# Mutating a nanobody against Arabidopsis ATR3

The target is NADPH-dependent diflavin oxidoreductase 1 (ATR3) from Arabidopsis thaliana.

Target sequence: KPDCFLKMTRNEVLTKAESTKDVRHFEFQFVSSTIEYEVGDVVELLPSQNSSVVDAFIERCGLDPESFITVGPRETENSSFSEEMITQIPIKLKTFVELTMDVTSASPRRYFFEIMSFYATAEHEKERLQYFASPEGRDDLYNYNQKERRSILEVLEDFPSVQIPFDWLVQLVPPLKPRAFSISSSPLAHPAAVHLTVSIVSWITPYKRTRKGLCSSWLASLAPEQEVNIPVWFHKGSLPAPSQSLP

Starting nanobody, numbered sequentially along the chain: QVQLQESGGGLVQPGGSLRLSCAASGFTFSDYAMSWVRQAPGEGREWVSSISGSGGRTYYADSVKGRFTIARDNVKNTLYLLMDSLKSDDTAVYYCAKEGDYWDEYSGFDYWGQGTQVTVSS

A model of the two together, with the target as the first chain:
């Protein structure tokens, strides 16, 4: 459950058009309630996933996006999502995927490939997945999956005979996590506003694919006149020590 | 408990060389890819180099290709970065990072060392 919602009021490119870097100044205002914060505090924003990619994932998995599901307590081993996001009220499957399952940016874990091998019906796919899950295949899996930054959907598309039940997908697909940013504004100077300075994350993989960070690129794509309410959480102090931080 | 501890940093003149080491414990070292990531003053973190679990595949950022060599010793559970032809732009804190099975822009590396300072100045 988010602390509150923010709405973007400014999206300004700070870098020159010729630059290879893309750094933005974003301004946000609180939608309905305010949270007290200090300069240097951290805000976490939950990114929106591309709806067409979510639709493609649902279709690829043979699921009905309009079906209603309930997510209740289950055996506690290996759960990959927050129990606080579980509700007793039924929700549409598509809404659950959009809000809780990272189908657009996160690469699958090694165990996902093992489970895929059990659900593959094409023999060459089963053999390749078994190889990827084995000690002998670990370097090749690293190159295929992690170094190329393949998403769950991209992997599933490479192995079209695989049909994994939704109960397994919920356990195996990495959760969609909020992304943390240091707040650059002072509430004394800007009492109802949150300002962020954000580098748009981008890199090129060994096979020359361009990958962009989900949250930073999504923020860059928003316009101030859009009515998008962003769920956020506030935390005191600076980001964790480098051993806990992302590159 | 996973632990990564970097060493080998220091002050060096342009054109000089350094060898960084990262001692790893608390996990099966050969099962996981490892990376070096650096952070210059006032900059974000920059990926430098990666090596697969067996050591059979290596990758380098364009800024360091031909000058840096990543290596690992799976008997000693140690990751290395040999840095040659150092430039002032290489000044940064260098971190050893363990790649996990899960990646996004925040969590592709599940454990990091404390970092070792490399300073290149005349």
């Amino acid at each position: 459950k988010p602390d509150c919602f923010l709405k973007m009021t400014r999206n300004e490119v700070l870098t020159k058009a010729e630059s290879t870097k893309d750094v933005r100044h974003f301004e946000f205002q609180f939608v309905s309630s305010t949270i007290e914060y200090e300069v240097g505090d951290v805000v976490e924003l939950l990114p929106s996933q591309n709806s067409s990619v979510v639709d493609a994932f649902i279709e690829r998995c043979g699921l009905d996006p309009e079906s209603f599901i309930t997510v209740g307590p289950r055996e506690t081993e290996n759960s990959s999502f927050s129990e606080e996001m579980i509700t007793q009220i039924p929700i549409k499957l598509k809404t659950f995927v959009e809000l809780t399952m990272d189908v657009t940016s996160a690469s699958p874990r090694r165990y996902f490939f093992e489970i895929m091998s059990f659900y593959a019906t094409a023999e060459h796919e089963k053999e390749r997945l078994q190889y990827f899950a084995s000690p002998e295949g670990r370097d090749d899996l690293y190159n295929y999956n992690q170094k190329e930054r393949r998403s769950i959907l991209e992997v599933l598309e490479d192995f079209p005979s695989v049909q994994i039940p939704f109960d397994w997908l919920v356990q195996l697909v990495p959760p969609l996590k909020p992304r943390a940013f240091s707040i650059s504004s002072s509430p004394l100077a800007h009492p109802a506003a949150v300002h962020l300075t954000v580098s748009i994350v981008s890199w090129i993989t060994p096979y020359k694919r361009t990958r962009k960070g989900l949250c930073s690129s999504w923020l860059a794509s928003l316009a101030p006149e859009q009515e998008v309410n962003i769920p956020v959480w506030f935390h005191k102090g600076s980001l964790p020590a480098p051993s806990q931080s992302l590159p | 408990q996973v632990q990564l501890q970097e060493s080998g940093g220091g002050l060096v003149q342009p054109g000089g060389s350094l060898r960084l080491s990262c001692a790893a414990s608390g996990f099966t070292f050969s099962d996981y890819a490892m990376s070096w990531v650096r952070q210059a003053p006032g900059e974000g973190r920059e990926w430098v180099s990666s090596i697969s679990g067996s050591g059979g595949r290596t990758y380098y950022a364009d800024s360091v290709k031909g000058r840096f060599t990543i290596a690992r010793d799976n008997v000693k559970n140690t990751l290395y970065l040999l840095m040659d032809s150092l430039k002032s732009d290489d000044t940064a804190v260098y971190y050893c990072a363990k790649e996990g099975d899960y990646w996004d822009e925040y969590s592709g590396f599940d454990y990091w060392g404390q970092g070792t300072q490399v300073t290149v100045s005349s």

Every structure and effect on binding described here is computed, not measured.

## 1. S30E/G53Y/R57S/Y106D

Should S30E/G53Y/R57S/Y106D be adopted, the target is predicted to be held far more tightly, and this design becomes the current lead. The starting nanobody cannot be placed reliably, so its contacts are unknown. Now binder Y53, in CDR2, lies against target R110, R138 and Y142 and hydrogen-bonds to R110 and Q146. Binder S57 hydrogen-bonds to target N143, binder D106 forms a salt bridge with target R179, and binder E30 grazes target R138. No single mutation can be credited.

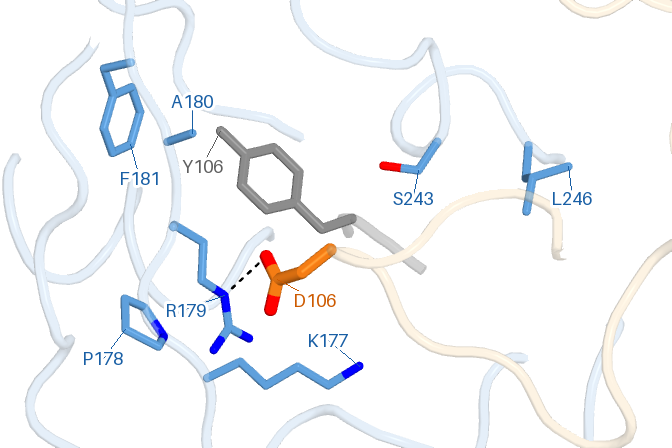
Y106D near target K177, R179 and F181, with the old side chain gray, the new one orange and target residues blue. Here and below, any dashes link polar atoms that lie close in one sampled model; the description keeps to bonds found in a majority of the models.

## 2. S35H/S50D/D106P

The S35H/S50D/D106P variant is expected to bind about as well as the current lead, which stays. In a shifted pose, binder D50 replaces serine's hydrogen bond to target K147 with a salt bridge and hydrogen-bonds to target Y142, which binder H35 brushes. Binder P106 rests on target R179 and F181 but cannot pair charges, so gain and loss may cancel.

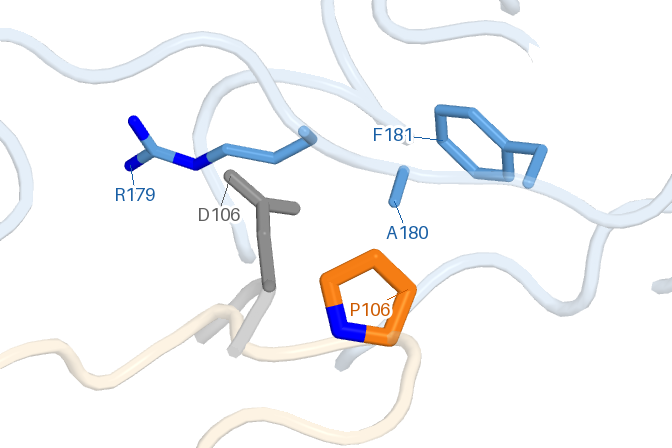
D106P beside target R179, A180 and F181, with the old binder laid onto the new pose.

## 3. D106Y/Y111S

Carrying D106Y/Y111S, the binder is predicted to bind like the current lead, and neither mutation is kept. Binder Y106, in CDR3, gives up the salt bridge to target R179 but lies along K177, P178 and R179 and hydrogen-bonds to target E44. The ring's broader contact may compensate for the charge. Binder position 111 makes no lasting contact in either form.

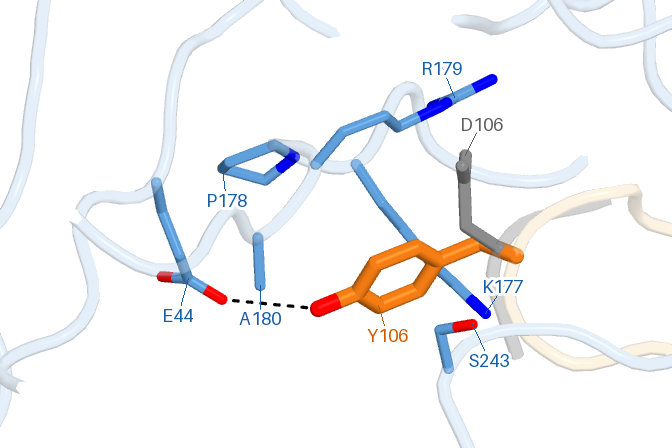
D106Y among target E44, K177, P178 and R179.

## 4. S57R/D101N/S107Y

With S57R/D101N/S107Y, the target is expected to be held about equally tightly, so the current lead stands. Binder R57 trades a hydrogen bond to target N143 for packing there and a salt bridge to target D140. Binder N101 loses aspartate's bridge to target R109, while binder Y107, replacing a marginal serine, meets target R109 and Q146. The pose is different, which obscures individual effects.

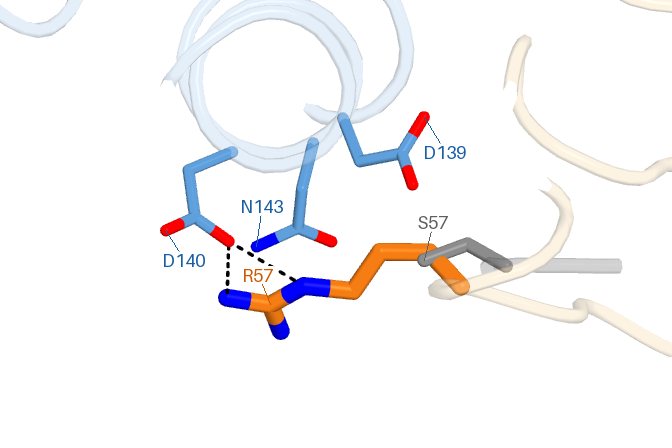
S57R beside target D139, D140 and N143.

## 5. S50D/D106S/S107D

The S50D/D106S/S107D variant should match the current lead in predicted binding and is set aside. The pose shifts, and binder D50 again engages target Y142 and K147. Binder S106 loses the salt bridge to target R179, and binder D107 only skims target R149 and S245. One ion pair seems to replace another.

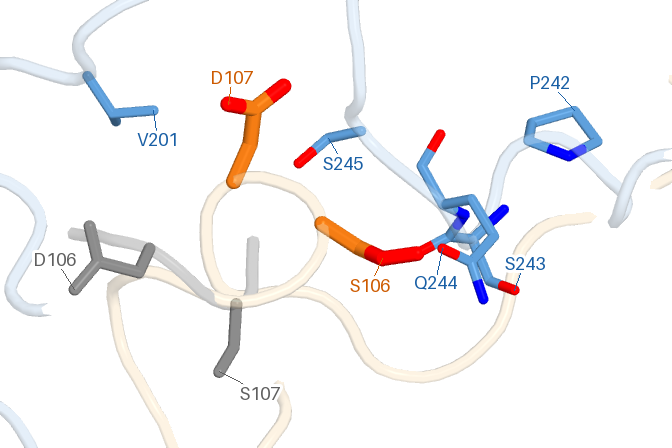
D106S/S107D near target S243, Q244 and S245, with the old binder laid onto the new pose.

## 6. S50D/G100D/D106S

Carrying S50D/G100D/D106S, the binder is modelled to bind like the current lead, which is retained. Another shifted pose gains the salt bridge to target K147 and loses the one from binder position 106 to target R179. Binder position 100 hydrogen-bonds to target Q146 through its backbone, which glycine and aspartate can both do.

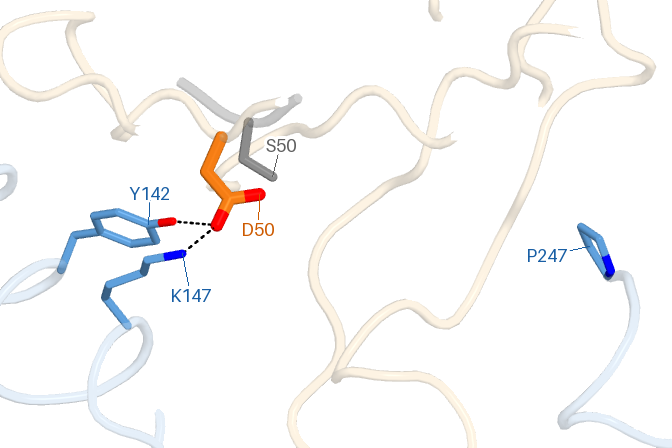
S50D with target Y142, K147 and P247.

## 7. S35H/S50D/E105S/D106P

Should S35H/S50D/E105S/D106P be adopted, the computed hold on the target is slightly tighter, making this the current lead. The pose shifts, and binder D50 pairs with target K147. Binder E105 had bridged to target R179 and lain against W203, G213 and L214, whereas binder S105 and P106 make no stable contact. Only E105S separates this design from design 2, so serine appears helpful here, although the lost contacts do not explain why.

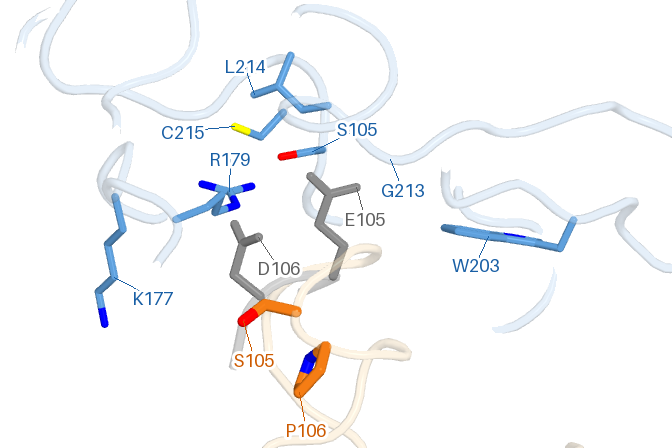
E105S/D106P near target R179, W203, G213 and L214.

## 8. S105E/P106S

The S105E/P106S variant is predicted to bind less tightly than the current lead and is dropped. Both positions gain contacts: binder E105 bridges to target R179 and hydrogen-bonds to C215 and S216, while binder S106 meets target A241 and P242. However, binder W103 loses contacts with target S105 and A106. Rearranging CDR3 may cost more than the new bonds return.

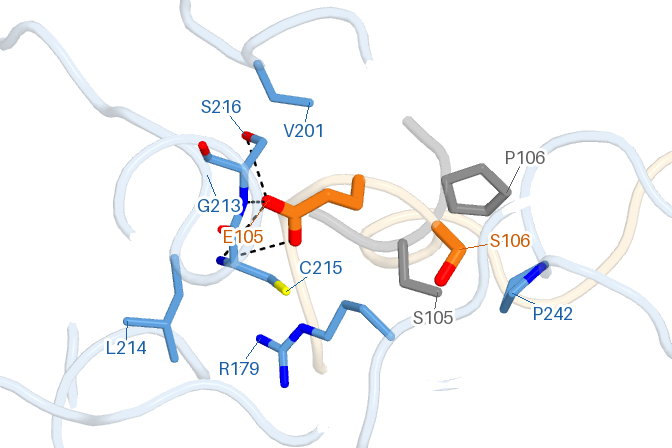
S105E/P106S among target R179, C215, S216 and P242.

## 9. S105Y/Y111S

Carrying S105Y/Y111S, the binder is expected to bind like the current lead, which remains in place. Unlike serine, binder Y105 reaches target R179, P242 and Q244 and hydrogen-bonds to the P178 backbone. Binder S111 stays unengaged. A large ring evidently fits, but lost packing elsewhere, including binder Y59 against target P206, may offset it.

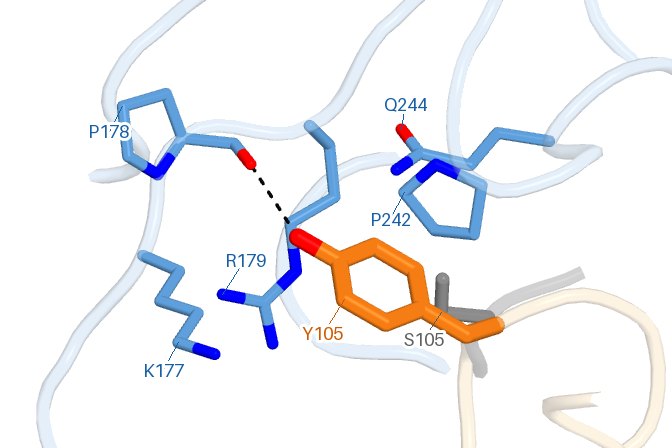
S105Y beside target P178, R179, P242 and Q244.

## 10. S105E/P106S/S107Y

With S105E/P106S/S107Y, the target is predicted to be held more weakly, and the set is discarded. Three previously unengaged binder positions find partners: E105 hydrogen-bonds to target S216, S106 to the target A180 backbone, and Y107 to target E44. Meanwhile binder W103 loses contacts with target S105, A106 and S107. As in design 8, disturbing the loop may outweigh the additions.

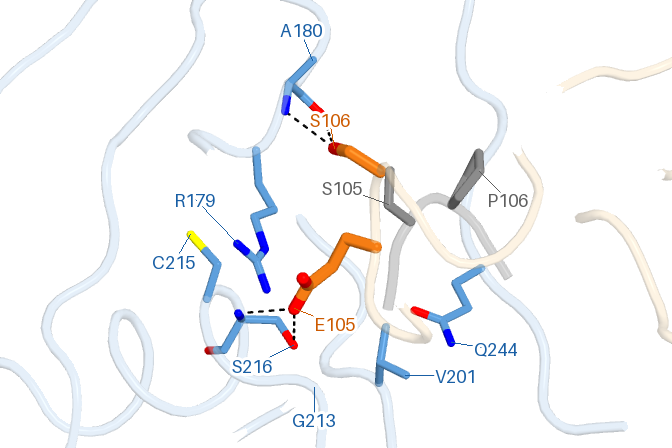
S105E/P106S near target R179, A180, S216 and Q244.

## 11. S57R/D101N/S107Y/G108D/Y111S

The S57R/D101N/S107Y/G108D/Y111S variant is expected to bind slightly more tightly than the current lead and replaces it. Binder R57 exchanges a hydrogen bond to target N143 for a salt bridge to target D140. Binder N101 gives up the bridge to target R109 and hydrogen-bonds to the backbone of target S107. Binder Y107, D108 and S111 make little or no contact. Three of these mutations were neutral together in design 4, so the gain may depend on the other two or on the changed background.

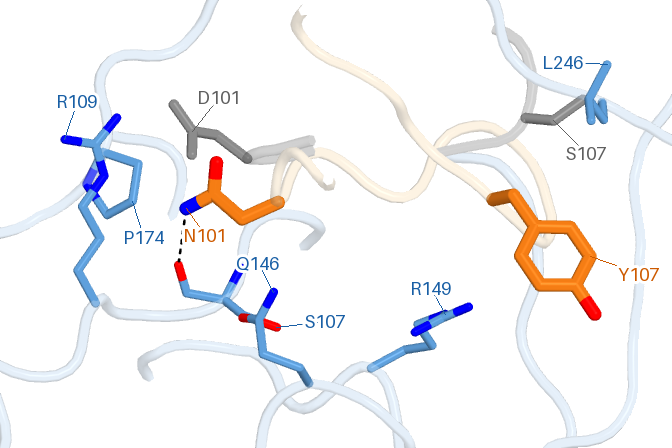
D101N/S107Y among target S107, R109, R149 and L246.

## 12. K98R/S105E

Carrying K98R/S105E, the binder is computed to bind like the current lead, so the pair is not adopted. Binder position 98 has no persistent target contact either way. Binder E105 rests against target V201 and S243 without a salt bridge, where serine only grazed V201 and W203. Opposing effects of the two mutations cannot be excluded.

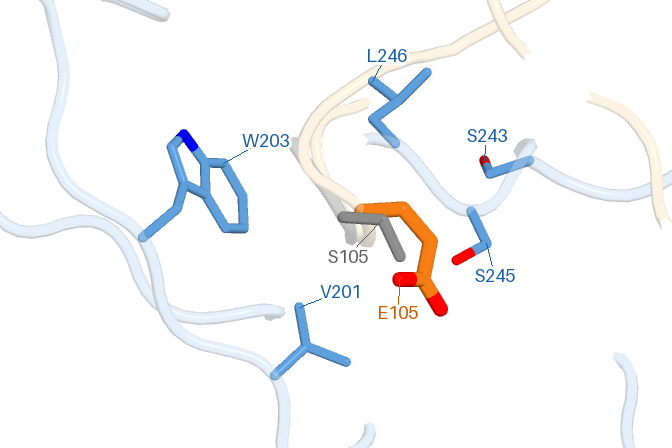
S105E beside target V201, W203 and S243.

## 13. S105T

Should S105T be adopted, the modelled hold on the target weakens, so serine stays. Binder T105 turns a glancing contact with target V201 into packing and adds a hydrogen bond to target S245. These gains do not explain the loss. Threonine's branched side chain may suit the loop's conformation poorly.

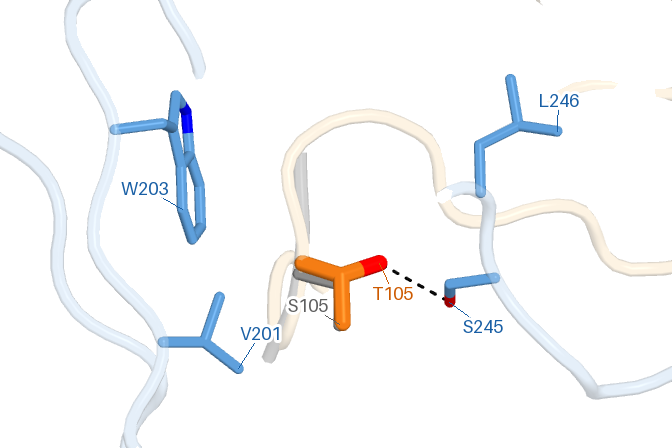
S105T near target V201, W203 and S245.

## 14. D50E

The D50E variant is predicted to bind less tightly than the current lead, which stands. Binder E50 preserves aspartate's hydrogen bond to target Y142 and salt bridge to target K147. Nearby, binder S52 loses packing against target D139, and binder Y59 loses contacts with target N143 and K147. In this background, the longer acid may unsettle its neighbors.

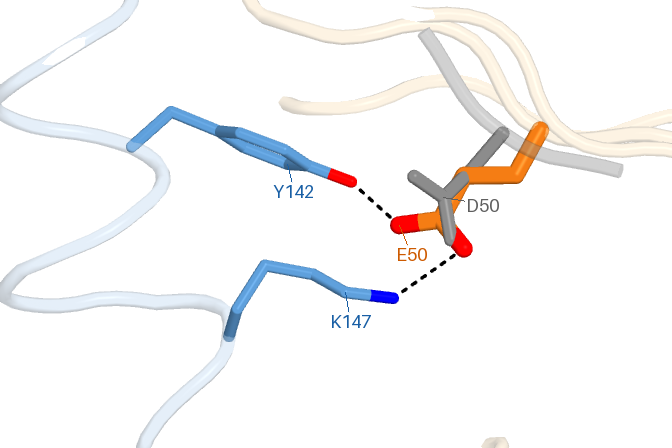
D50E with target Y142 and K147.

## 15. D50E/K98R

Carrying D50E/K98R, the binder is expected to bind slightly better than the current lead, and both mutations are kept. Binder E50 retains aspartate's partners, and this time binder Y59 stays against target K147. Only K98R distinguishes this design from design 14. Since binder R98 makes no stable target contact, its help is presumably indirect.

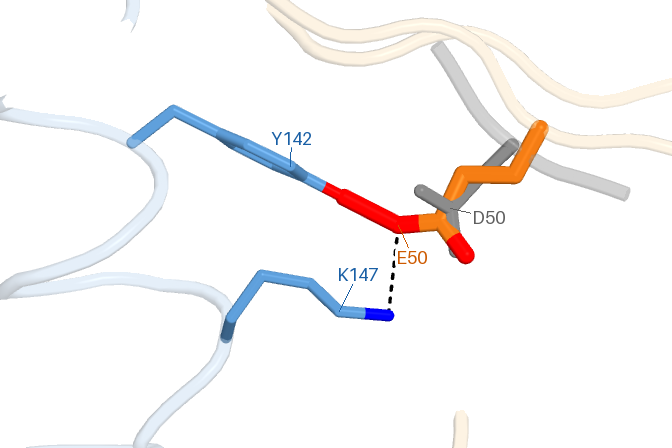
D50E with target Y142 and K147.

## 16. W103R

With W103R, the target is predicted to be held slightly more weakly, so tryptophan remains. Binder W103 lies against target Q146, R149 and W203 and hydrogen-bonds to target S107. Arginine gains a salt bridge to target E154 but sits close to the like charge of target R211. That repulsion and the loss of the broad ring may outweigh the new pair.

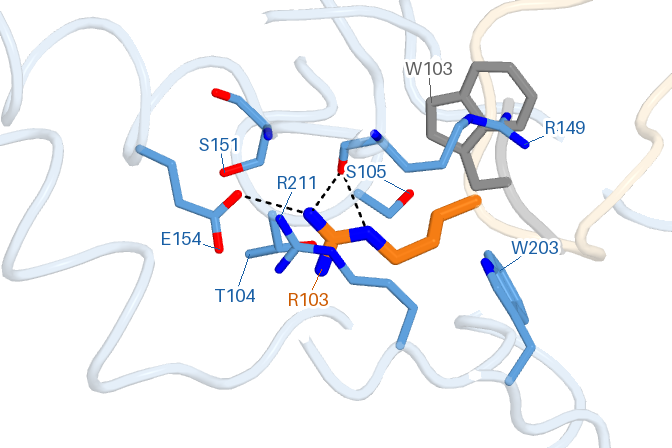
W103R among target R149, E154, W203 and R211.

## The resulting nanobody

Design 15 is the best overall, with a confidently modelled interface and far better predicted binding than the start.

Final sequence: QVQLQESGGGLVQPGGSLRLSCAASGFTFEDYAMHWVRQAPGEGREWVSEISYSGGRTYYADSVKGRFTIARDNVKNTLYLLMDSLKSDDTAVYYCAREGNYWDSPYDFDSWGQGTQVTVSS

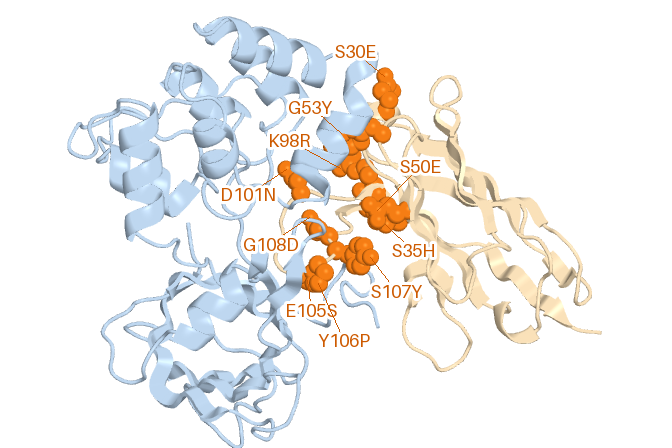
The final complex, with the target pale blue, the binder pale orange and side chains that differ from the start as orange spheres.

## What the target wants

The predictions favor a binder that grips the helical target surface from R138 to K147. Binder Y53 supplies a ring against target R138, L141 and Y142. Complementary charges surround it: binder E30 and D31 pair with target R138, binder R57 with target D140, and an acid at binder position 50 with target K147. Most of these residues arrived in groups, so their individual worth is uncertain.

In CDR3, the favored design sets aromatic Y102 against target P174 and P175, aromatic W103 against target Q146, R149 and W203, and acidic D104 against target R179. It retains serine and proline at binder positions 105 and 106.

On the binder, the predictions discourage threonine at 105, S105E together with P106S, glutamate at 50 without R98 and, mildly, arginine at 103. Added CDR3 contacts alone are a poor guide to predicted affinity.